# Shaping a nanobody against an SRPBCC family protein

This site on an SRPBCC family protein from Methylophilaceae posed a mixed chemical problem. Leucines and valines lay close to acidic side chains and a lysine, spread over helix, strand and loop, so a binder had to cover greasy surface while accommodating the charges around it.

Target sequence: MKCSLLIASMLISTTFNVFADEAKNLKVHEEISIDAPSVKVWEKVNNFNDLGAWHPAVKTTEIVKGENNKVGAERLLTLQDGGTIKEKLLKYNAKAKTFKYSIIEGVLPVTSYASSVTVKQVGKNKSIVVWDGTFKRKDTSATPAEGQDDATAVKVITSVYRGGLDNLKKISE

Starting nanobody (VHH): EVQLVESGGGLVQAGESLRLSCAASGSIFGANVPGWYRQPPGKQREGVAAIYTLGVTDYAESVKGRFAISKANAKNTVYLQMNSLRPEDTAVYYCKVAIGKTGYWGQGTQVTVSS

Backbone model:
Amino acid sequence: MKCSLLIASMLISTTFNVFADEAKNLKVHEEISIDAPSVKVWEKVNNFNDLGAWHPAVKTTEIVKGENNKVGAERLLTLQDGGTIKEKLLKYNAKAKTFKYSIIEGVLPVTSYASSVTVKQVGKNKSIVVWDGTFKRKDTSATPAEGQDDATAVKVITSVYRGGLDNLKKISE
Amino acid sequence: EVQLVESGGGLVQAGESLRLSCAASGSIFGANVPGWYRQPPGKQREGVAAIYTLGVTDYAESVKGRFAISKANAKNTVYLQMNSLRPEDTAVYYCKVAIGKTGYWGQGTQVTVSS
């Protein structure tokens, strides 16, 4: 009967199916409480052209397109280790003490990255700073390379947000 | 071809320090995540430390506070500073970097900590 040989061949053919891990929309949310008025905290984070004023991993910041603190401005970050990140300002509201930005390109293990920083007044001399990010892993293929997967994306962005927020608290209090 | 060369291993007494170095044959550490692994006698290889962009580091719980990973991109070198060494830190230490989906390993350097 022809079925025995065809069944064996079909079983061999079907052994190569691998279900891929689809690139998910990932989120990181970090907060810090700072014993200072929101106006003073905002003054330290409100300059799109100077992320290094409060984030210790950033050596220099330069506006390379557009006008500082206006939507559409692009900044080039040079990191302490020599890596670079180029980012675009998406929203800026000084009255609400918030801005939003995206990554155009750079060394972080993410793609489709958008983020916001918001400074909230919660008492006379107390603020909360919120740093939110949404992104996908950098290697969006079915089997991401080590160091470019979901776990790495979340770990690195979380550490970046904590490092910046911890230092912001230190220099604001 | 990517080559990784470890150095700095040896025999030390408990409580002492060693600094391991891993030199790469090319400029590969900017966008890639180098790390240190170790294989204790009779055990599986385990992760020790990794360094990401922006100076983000990750450590095995057993070495937190004692070991520090760093890199010098201009020298194509990754370091592992190992302080307050204990006999249980005895292992062959390996440098690794993943480039794309390929992992590259050094040959390993022996660290022996005597009590």

Residues are numbered sequentially along each chain, without an antibody numbering scheme. However plausible they seem, all structures and binding effects here were computed, not measured. Each mutant was compared with the parent sequence, meaning the best design at that point.

## Y52D

Benchmarked against the parent sequence, Y52D ranked far lower for predicted binding. The binder's Tyr52, in CDR2, had rested against the target's helical residues Thr152, Lys155 and Val156, whereas the aspartate mutant had no reliable pose. A short carboxylate probably could not replace the ring's broad surface, even with a lysine nearby.

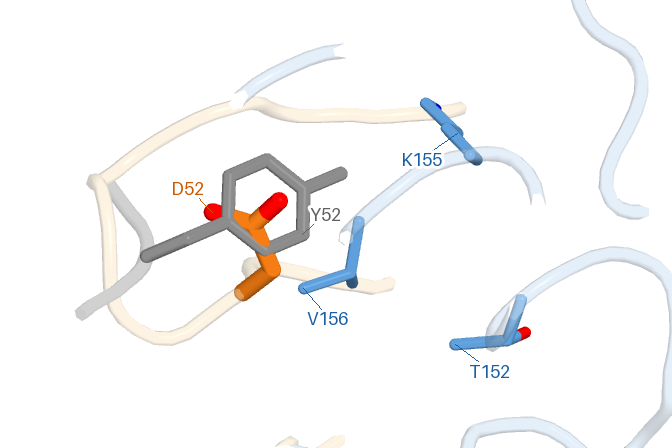
Y52D beside target Thr152, Lys155 and Val156, with the old side chain gray, the new one orange and target residues blue. These views use one predicted model apiece and draw its polar contacts as dashes; the text goes by what most predictions agree on, which may be fewer bonds.

## K101R

The K101R mutant looked like a wash in the predictions. The binder's Lys101, in CDR3, had hydrogen-bonded to target Ser141 and Thr143 and lain against Pro144 and Ala145. Arginine kept the bonds to Ser141 and the Thr143 backbone and added a salt bridge to target Asp139, but gave up the other contacts. The gains and losses apparently cancelled, and lysine stayed.

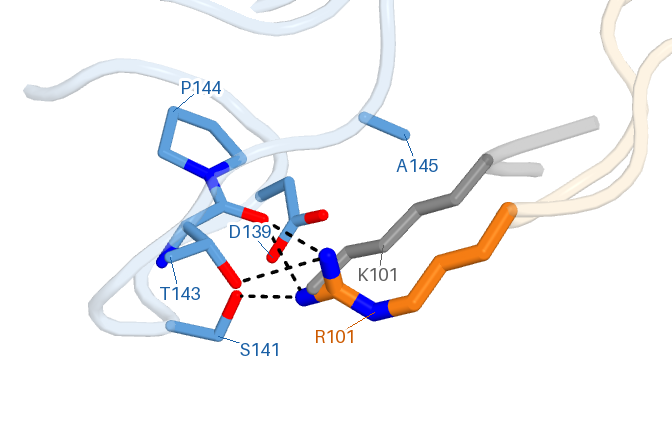
K101R with target Asp139, Ser141, Thr143, Pro144 and Ala145.

## T53F

With T53F, the nanobody was predicted to bind much as the parent sequence did. The binder's Thr53, in CDR2, had touched target Val107 and Leu108, while phenylalanine touched Val107 and Pro109. The ring seemed only to exchange one nonpolar contact for another, and it was not kept.

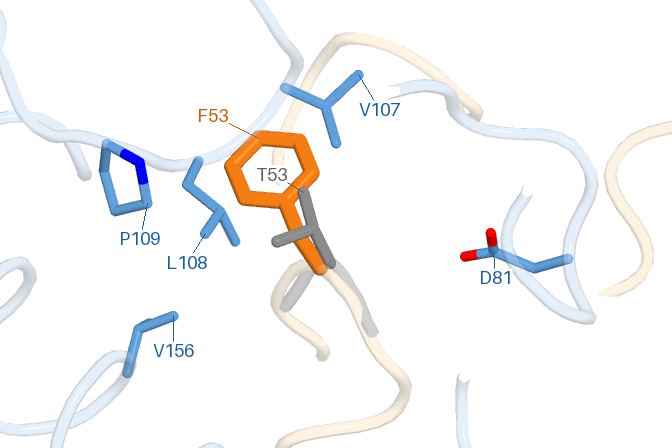
T53F with target Asp81, Val107, Leu108, Pro109 and Val156.

## D58Y

Scoring placed D58Y far below the parent sequence in predicted binding. The binder's Asp58, in CDR2, had leaned on target Lys155 and formed a salt bridge with it. With tyrosine, the complex could not be modelled with confidence. Loss of the charge pair was the likely cause, though the added bulk may have contributed.

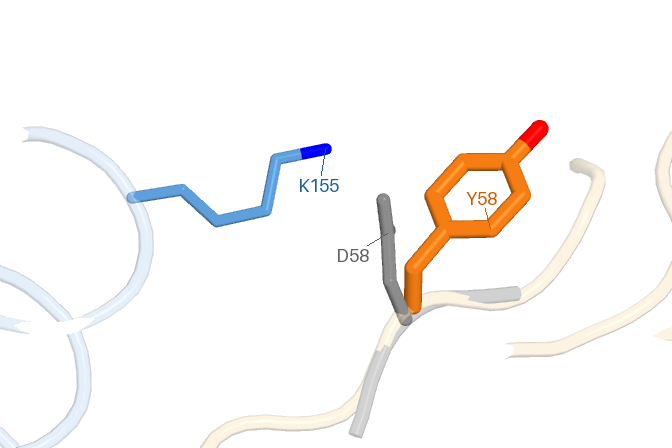
D58Y laid onto the earlier design's pose, beside target Lys155.

## L54R

Against the parent sequence, L54R ranked far lower for computed binding. The binder's Leu54, in CDR2, had nestled among target Ala57, Leu79, Leu108 and Val160, and the arginine mutant found no convincing placement. Burying a long, charged side chain among these nonpolar groups would be costly, which plausibly explained the drop.

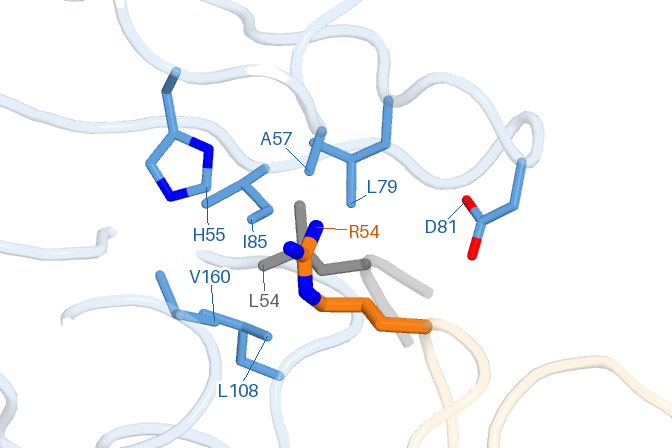
L54R with target residues including Ala57, Leu79, Asp81, Leu108 and Val160.

## K101E

The K101E mutant looked like a step backward for predicted binding. The binder's Lys101 had hydrogen-bonded to the target loop at Ser141 and Thr143, but glutamate left the pose uncertain. A carboxylate cannot donate a hydrogen bond to a backbone carbonyl, and target Asp139 may have repelled it. Together with the tolerated arginine, this suggested a need for positive charge.

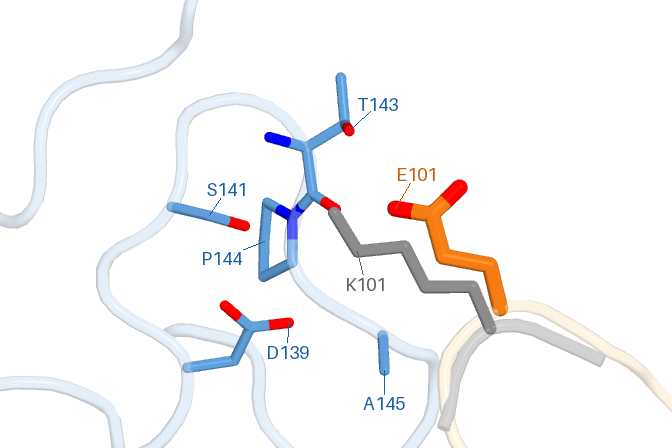
K101E laid onto the earlier design's pose, with target Asp139, Ser141, Thr143, Pro144 and Ala145.

## G100H

G100H was expected to bind about as tightly as the parent sequence. The binder's Gly100, in CDR3, had only grazed target Ala145 and Glu146. Histidine made no lasting contact, and the pose moved. The larger side chain apparently found nothing useful to engage, so glycine remained.

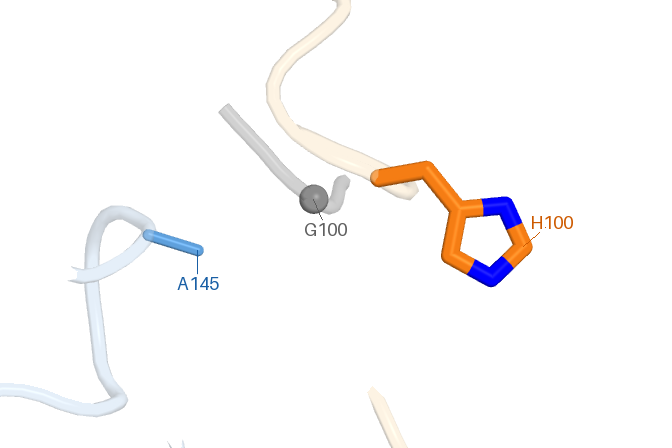
G100H near target Ala145.

## G55N

Scoring put G55N above the parent sequence in predicted binding, and the replacement was carried forward. The binder's Gly55, in CDR2, had just brushed target Asp81, while asparagine had no persistent target contact. The nanobody settled into a different pose, so the benefit may have been indirect. The residue's own contacts did not explain it.

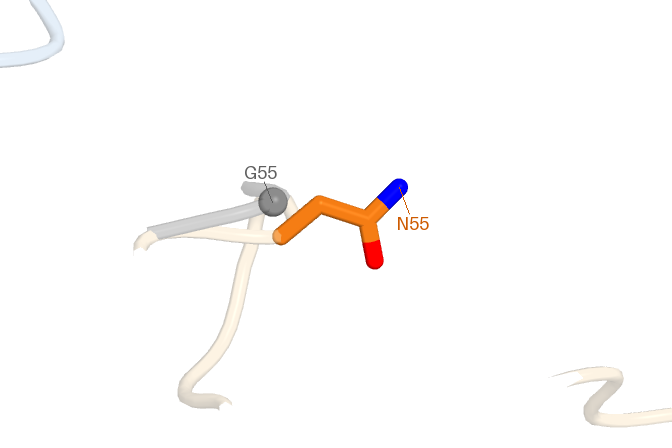
G55N, with the old binder laid onto the new pose and no target residue close enough to draw.

## K101R, revisited

Benchmarked against the parent sequence, now carrying Asn55, K101R ranked about equally for predicted binding. In this background the binder's Lys101 already reached target Asp139, hydrogen-bonded to Ser141 and the Thr143 backbone, and touched Ala145. Arginine reproduced these contacts despite a shift in pose. Either cation seemed to serve, and lysine was retained.

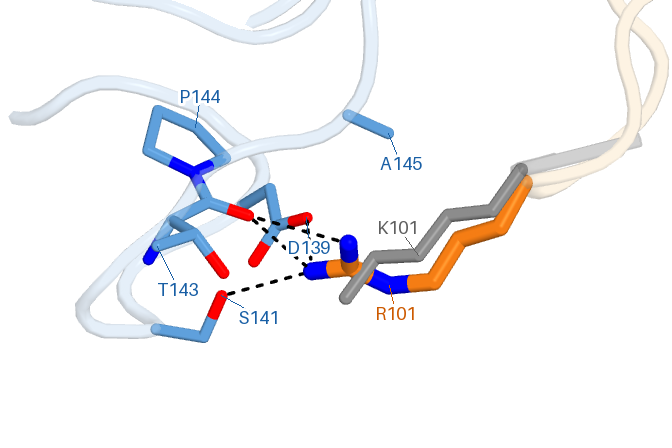
K101R with the target loop residues Asp139, Ser141, Thr143, Pro144 and Ala145.

## L54V

The L54V mutant looked like an improvement in the predictions and became the parent sequence. The binder's Leu54 had by then been contacting target Leu79 and Leu108. Valine met target Ala57 and Val160 instead, and a backbone hydrogen bond to target Asp81 persisted. A side chain branched close to the backbone may have fitted this hydrophobic patch more comfortably.

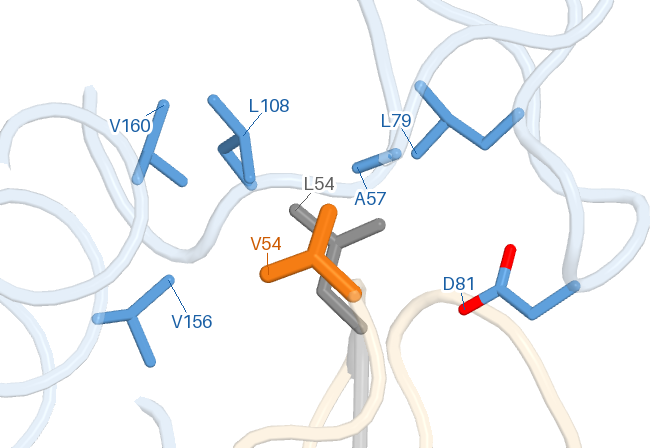
L54V with target Ala57, Leu79, Asp81, Leu108, Val156 and Val160.

## V54K

V54K was predicted to bind far more loosely than the parent sequence. The binder's Val54 had sat against target Ala57 and Val160, and lysine left no trustworthy pose. As with arginine, the nonpolar surroundings presumably penalized a long, charged side chain, and nearby target Asp81 did not appear to compensate.

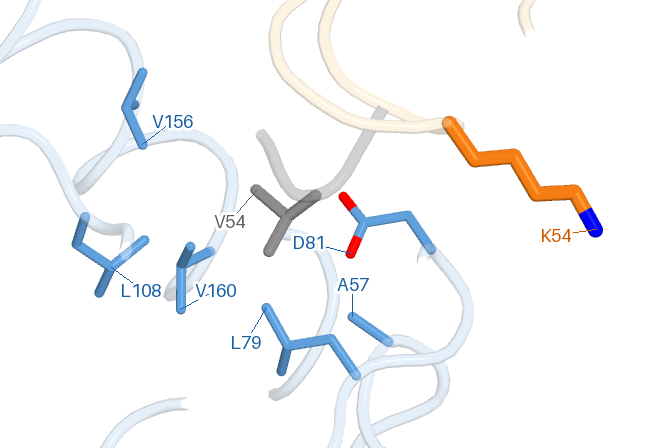
V54K laid onto the earlier design's pose, with target Ala57, Leu79, Asp81, Leu108, Val156 and Val160.

## V54I

Scoring left V54I roughly level with the parent sequence in computed binding. Isoleucine kept valine's contact with target Val160 and the backbone hydrogen bond to target Asp81, but lost the contact with Ala57. Both residues are nonpolar and beta-branched, consistent with a preference for that shape. The extra carbon brought no evident benefit, so valine stayed.

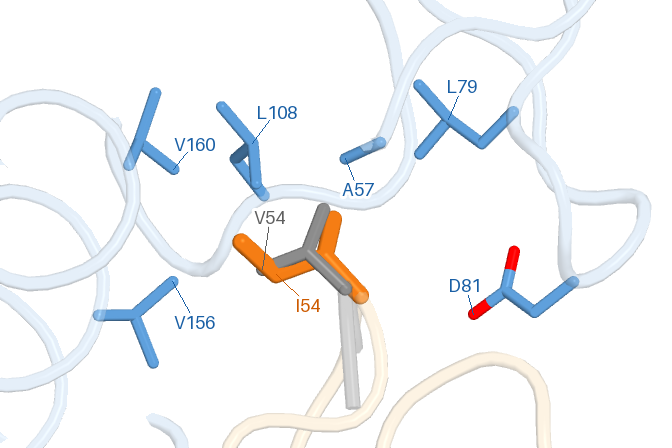
V54I with target Ala57, Leu79, Asp81, Leu108, Val156 and Val160.

## P34L

Compared with the parent sequence, P34L ranked higher for predicted binding and was adopted. Neither proline nor leucine at this CDR1 position was in regular contact with the target, but neighboring binder residues gained contacts. Asn32 hydrogen-bonded to the backbone of target Glu146 and touched Gly147, while Val33 settled against Glu146. Removing proline's backbone constraint may have let CDR1 lie closer to that target loop.

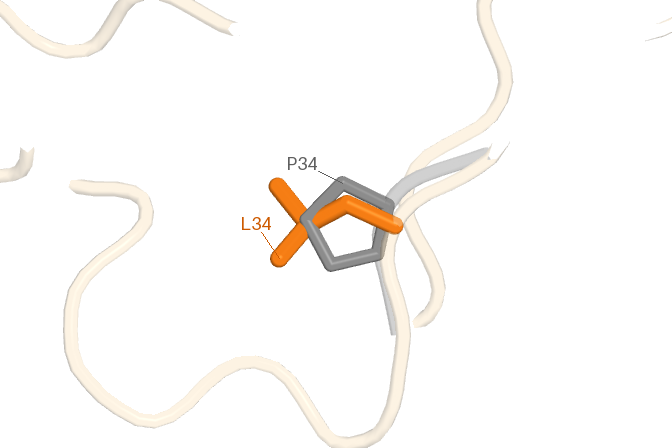
P34L, with the old binder laid onto the new pose and no target residue near enough to draw.

## N32Y

On prediction, the N32Y mutant made little difference. The binder's Asn32 had hydrogen-bonded to target Gln148 and the Glu146 backbone while touching Gly147 and Gln148. Tyrosine lost those bonds but extended the packing to target Pro109 and Lys138, and the binder's Thr53 gained a hydrogen bond to the backbone of target Val107. The trade appeared even, and asparagine was kept.

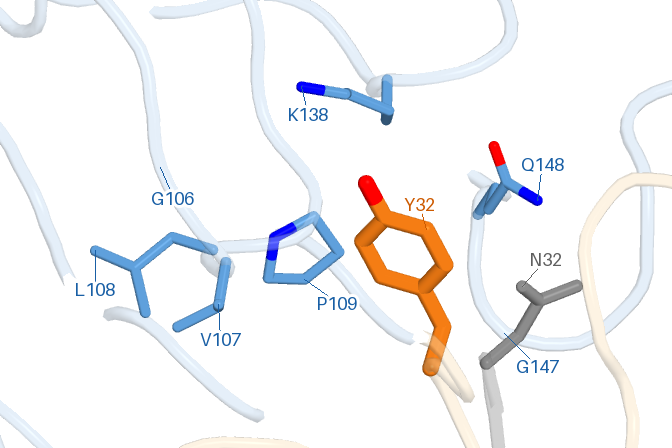
N32Y with target residues including Val107, Pro109, Lys138, Gly147 and Gln148.

## K96V

K96V was modelled to bind more loosely than the parent sequence. The binder's Lys96, in CDR3, had formed a salt bridge with target Glu146. Valine, short and uncharged, held no consistent target contact, and the pose changed. The charge pair had probably helped to secure CDR3 against this loop.

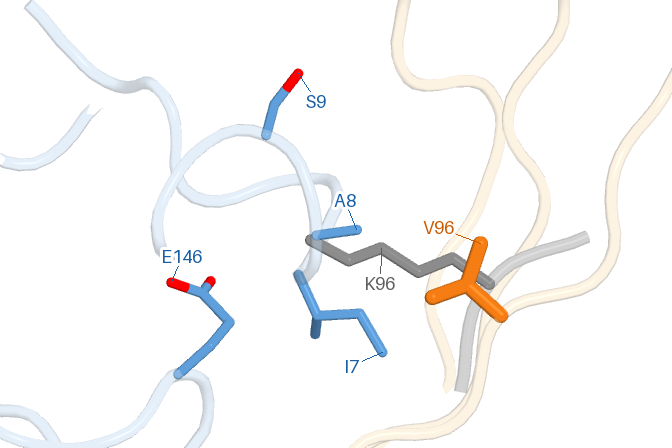
K96V with target Ile7, Ala8, Ser9 and Glu146.

## D58E

Scoring set D58E about level with the parent sequence in predicted binding, so aspartate remained. Glutamate preserved both the packing and the salt bridge with target Lys155. Given the result with tyrosine, negative charge seemed to matter more here than exact length.

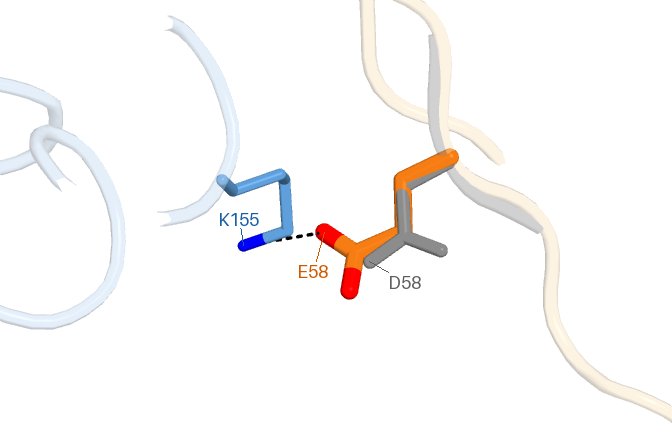
D58E beside target Lys155.

## Y52F

Benchmarked against the parent sequence, Y52F ranked about the same for predicted binding and was not adopted. Like tyrosine, phenylalanine lay against target Thr152, Lys155 and Val156. The hydroxyl therefore seemed dispensable, while the earlier loss with aspartate pointed to the ring as the useful part.

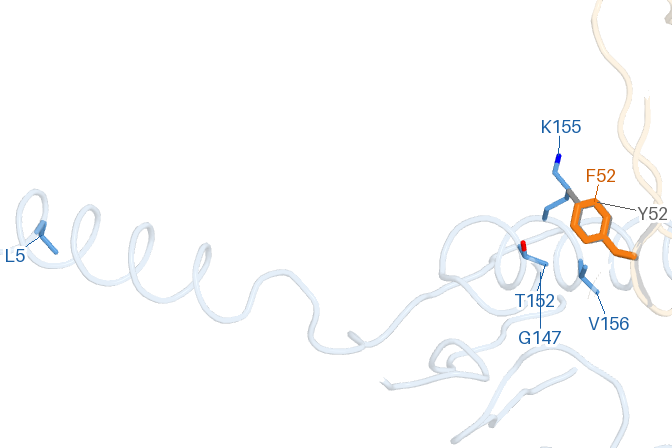
Y52F with target residues including Thr152, Lys155 and Val156.

## The resulting design

The best design combined P34L/L54V/G55N. It ranked far above the starting nanobody for predicted binding, and its interface was modelled with confidence.

Final sequence: EVQLVESGGGLVQAGESLRLSCAASGSIFGANVLGWYRQPPGKQREGVAAIYTVNVTDYAESVKGRFAISKANAKNTVYLQMNSLRPEDTAVYYCKVAIGKTGYWGQGTQVTVSS

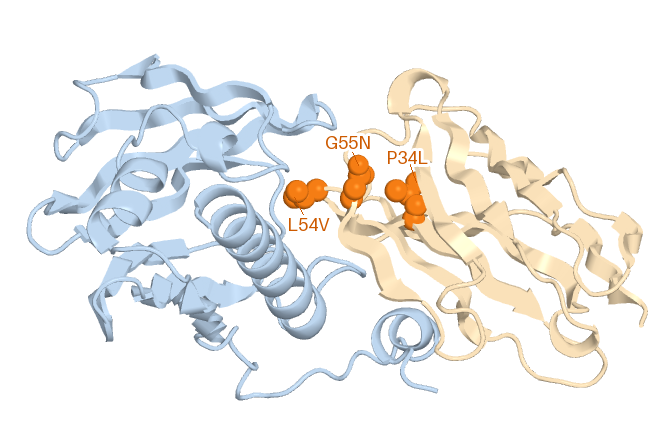
The whole final complex, with the target pale blue, the binder pale orange and side chains that differ from the start as orange spheres.

## What this target wants from a binder

The predictions favored a nonpolar CDR2 contact surface supported by matched charges. Binder position 52 was best served by an aromatic ring, tyrosine or phenylalanine, against target Thr152, Lys155 and Val156. Position 54 suited valine or isoleucine, with valine finally resting against target Leu79 and Val160. The preferred charges were an acid at 58 for target Lys155, lysine at 96 for target Glu146, and lysine or arginine at 101 for the target loop bearing Asp139, Ser141 and Thr143.

The predictions also favored the binder's Asn55 and Leu34, which seemed to act through pose or loop shape. Larger side chains at binder positions 32, 53 and 100 brought no computed gain. The replacements they argued against were a positive charge at 54, aspartate at 52, tyrosine at 58, valine at 96 and a charge reversal at 101.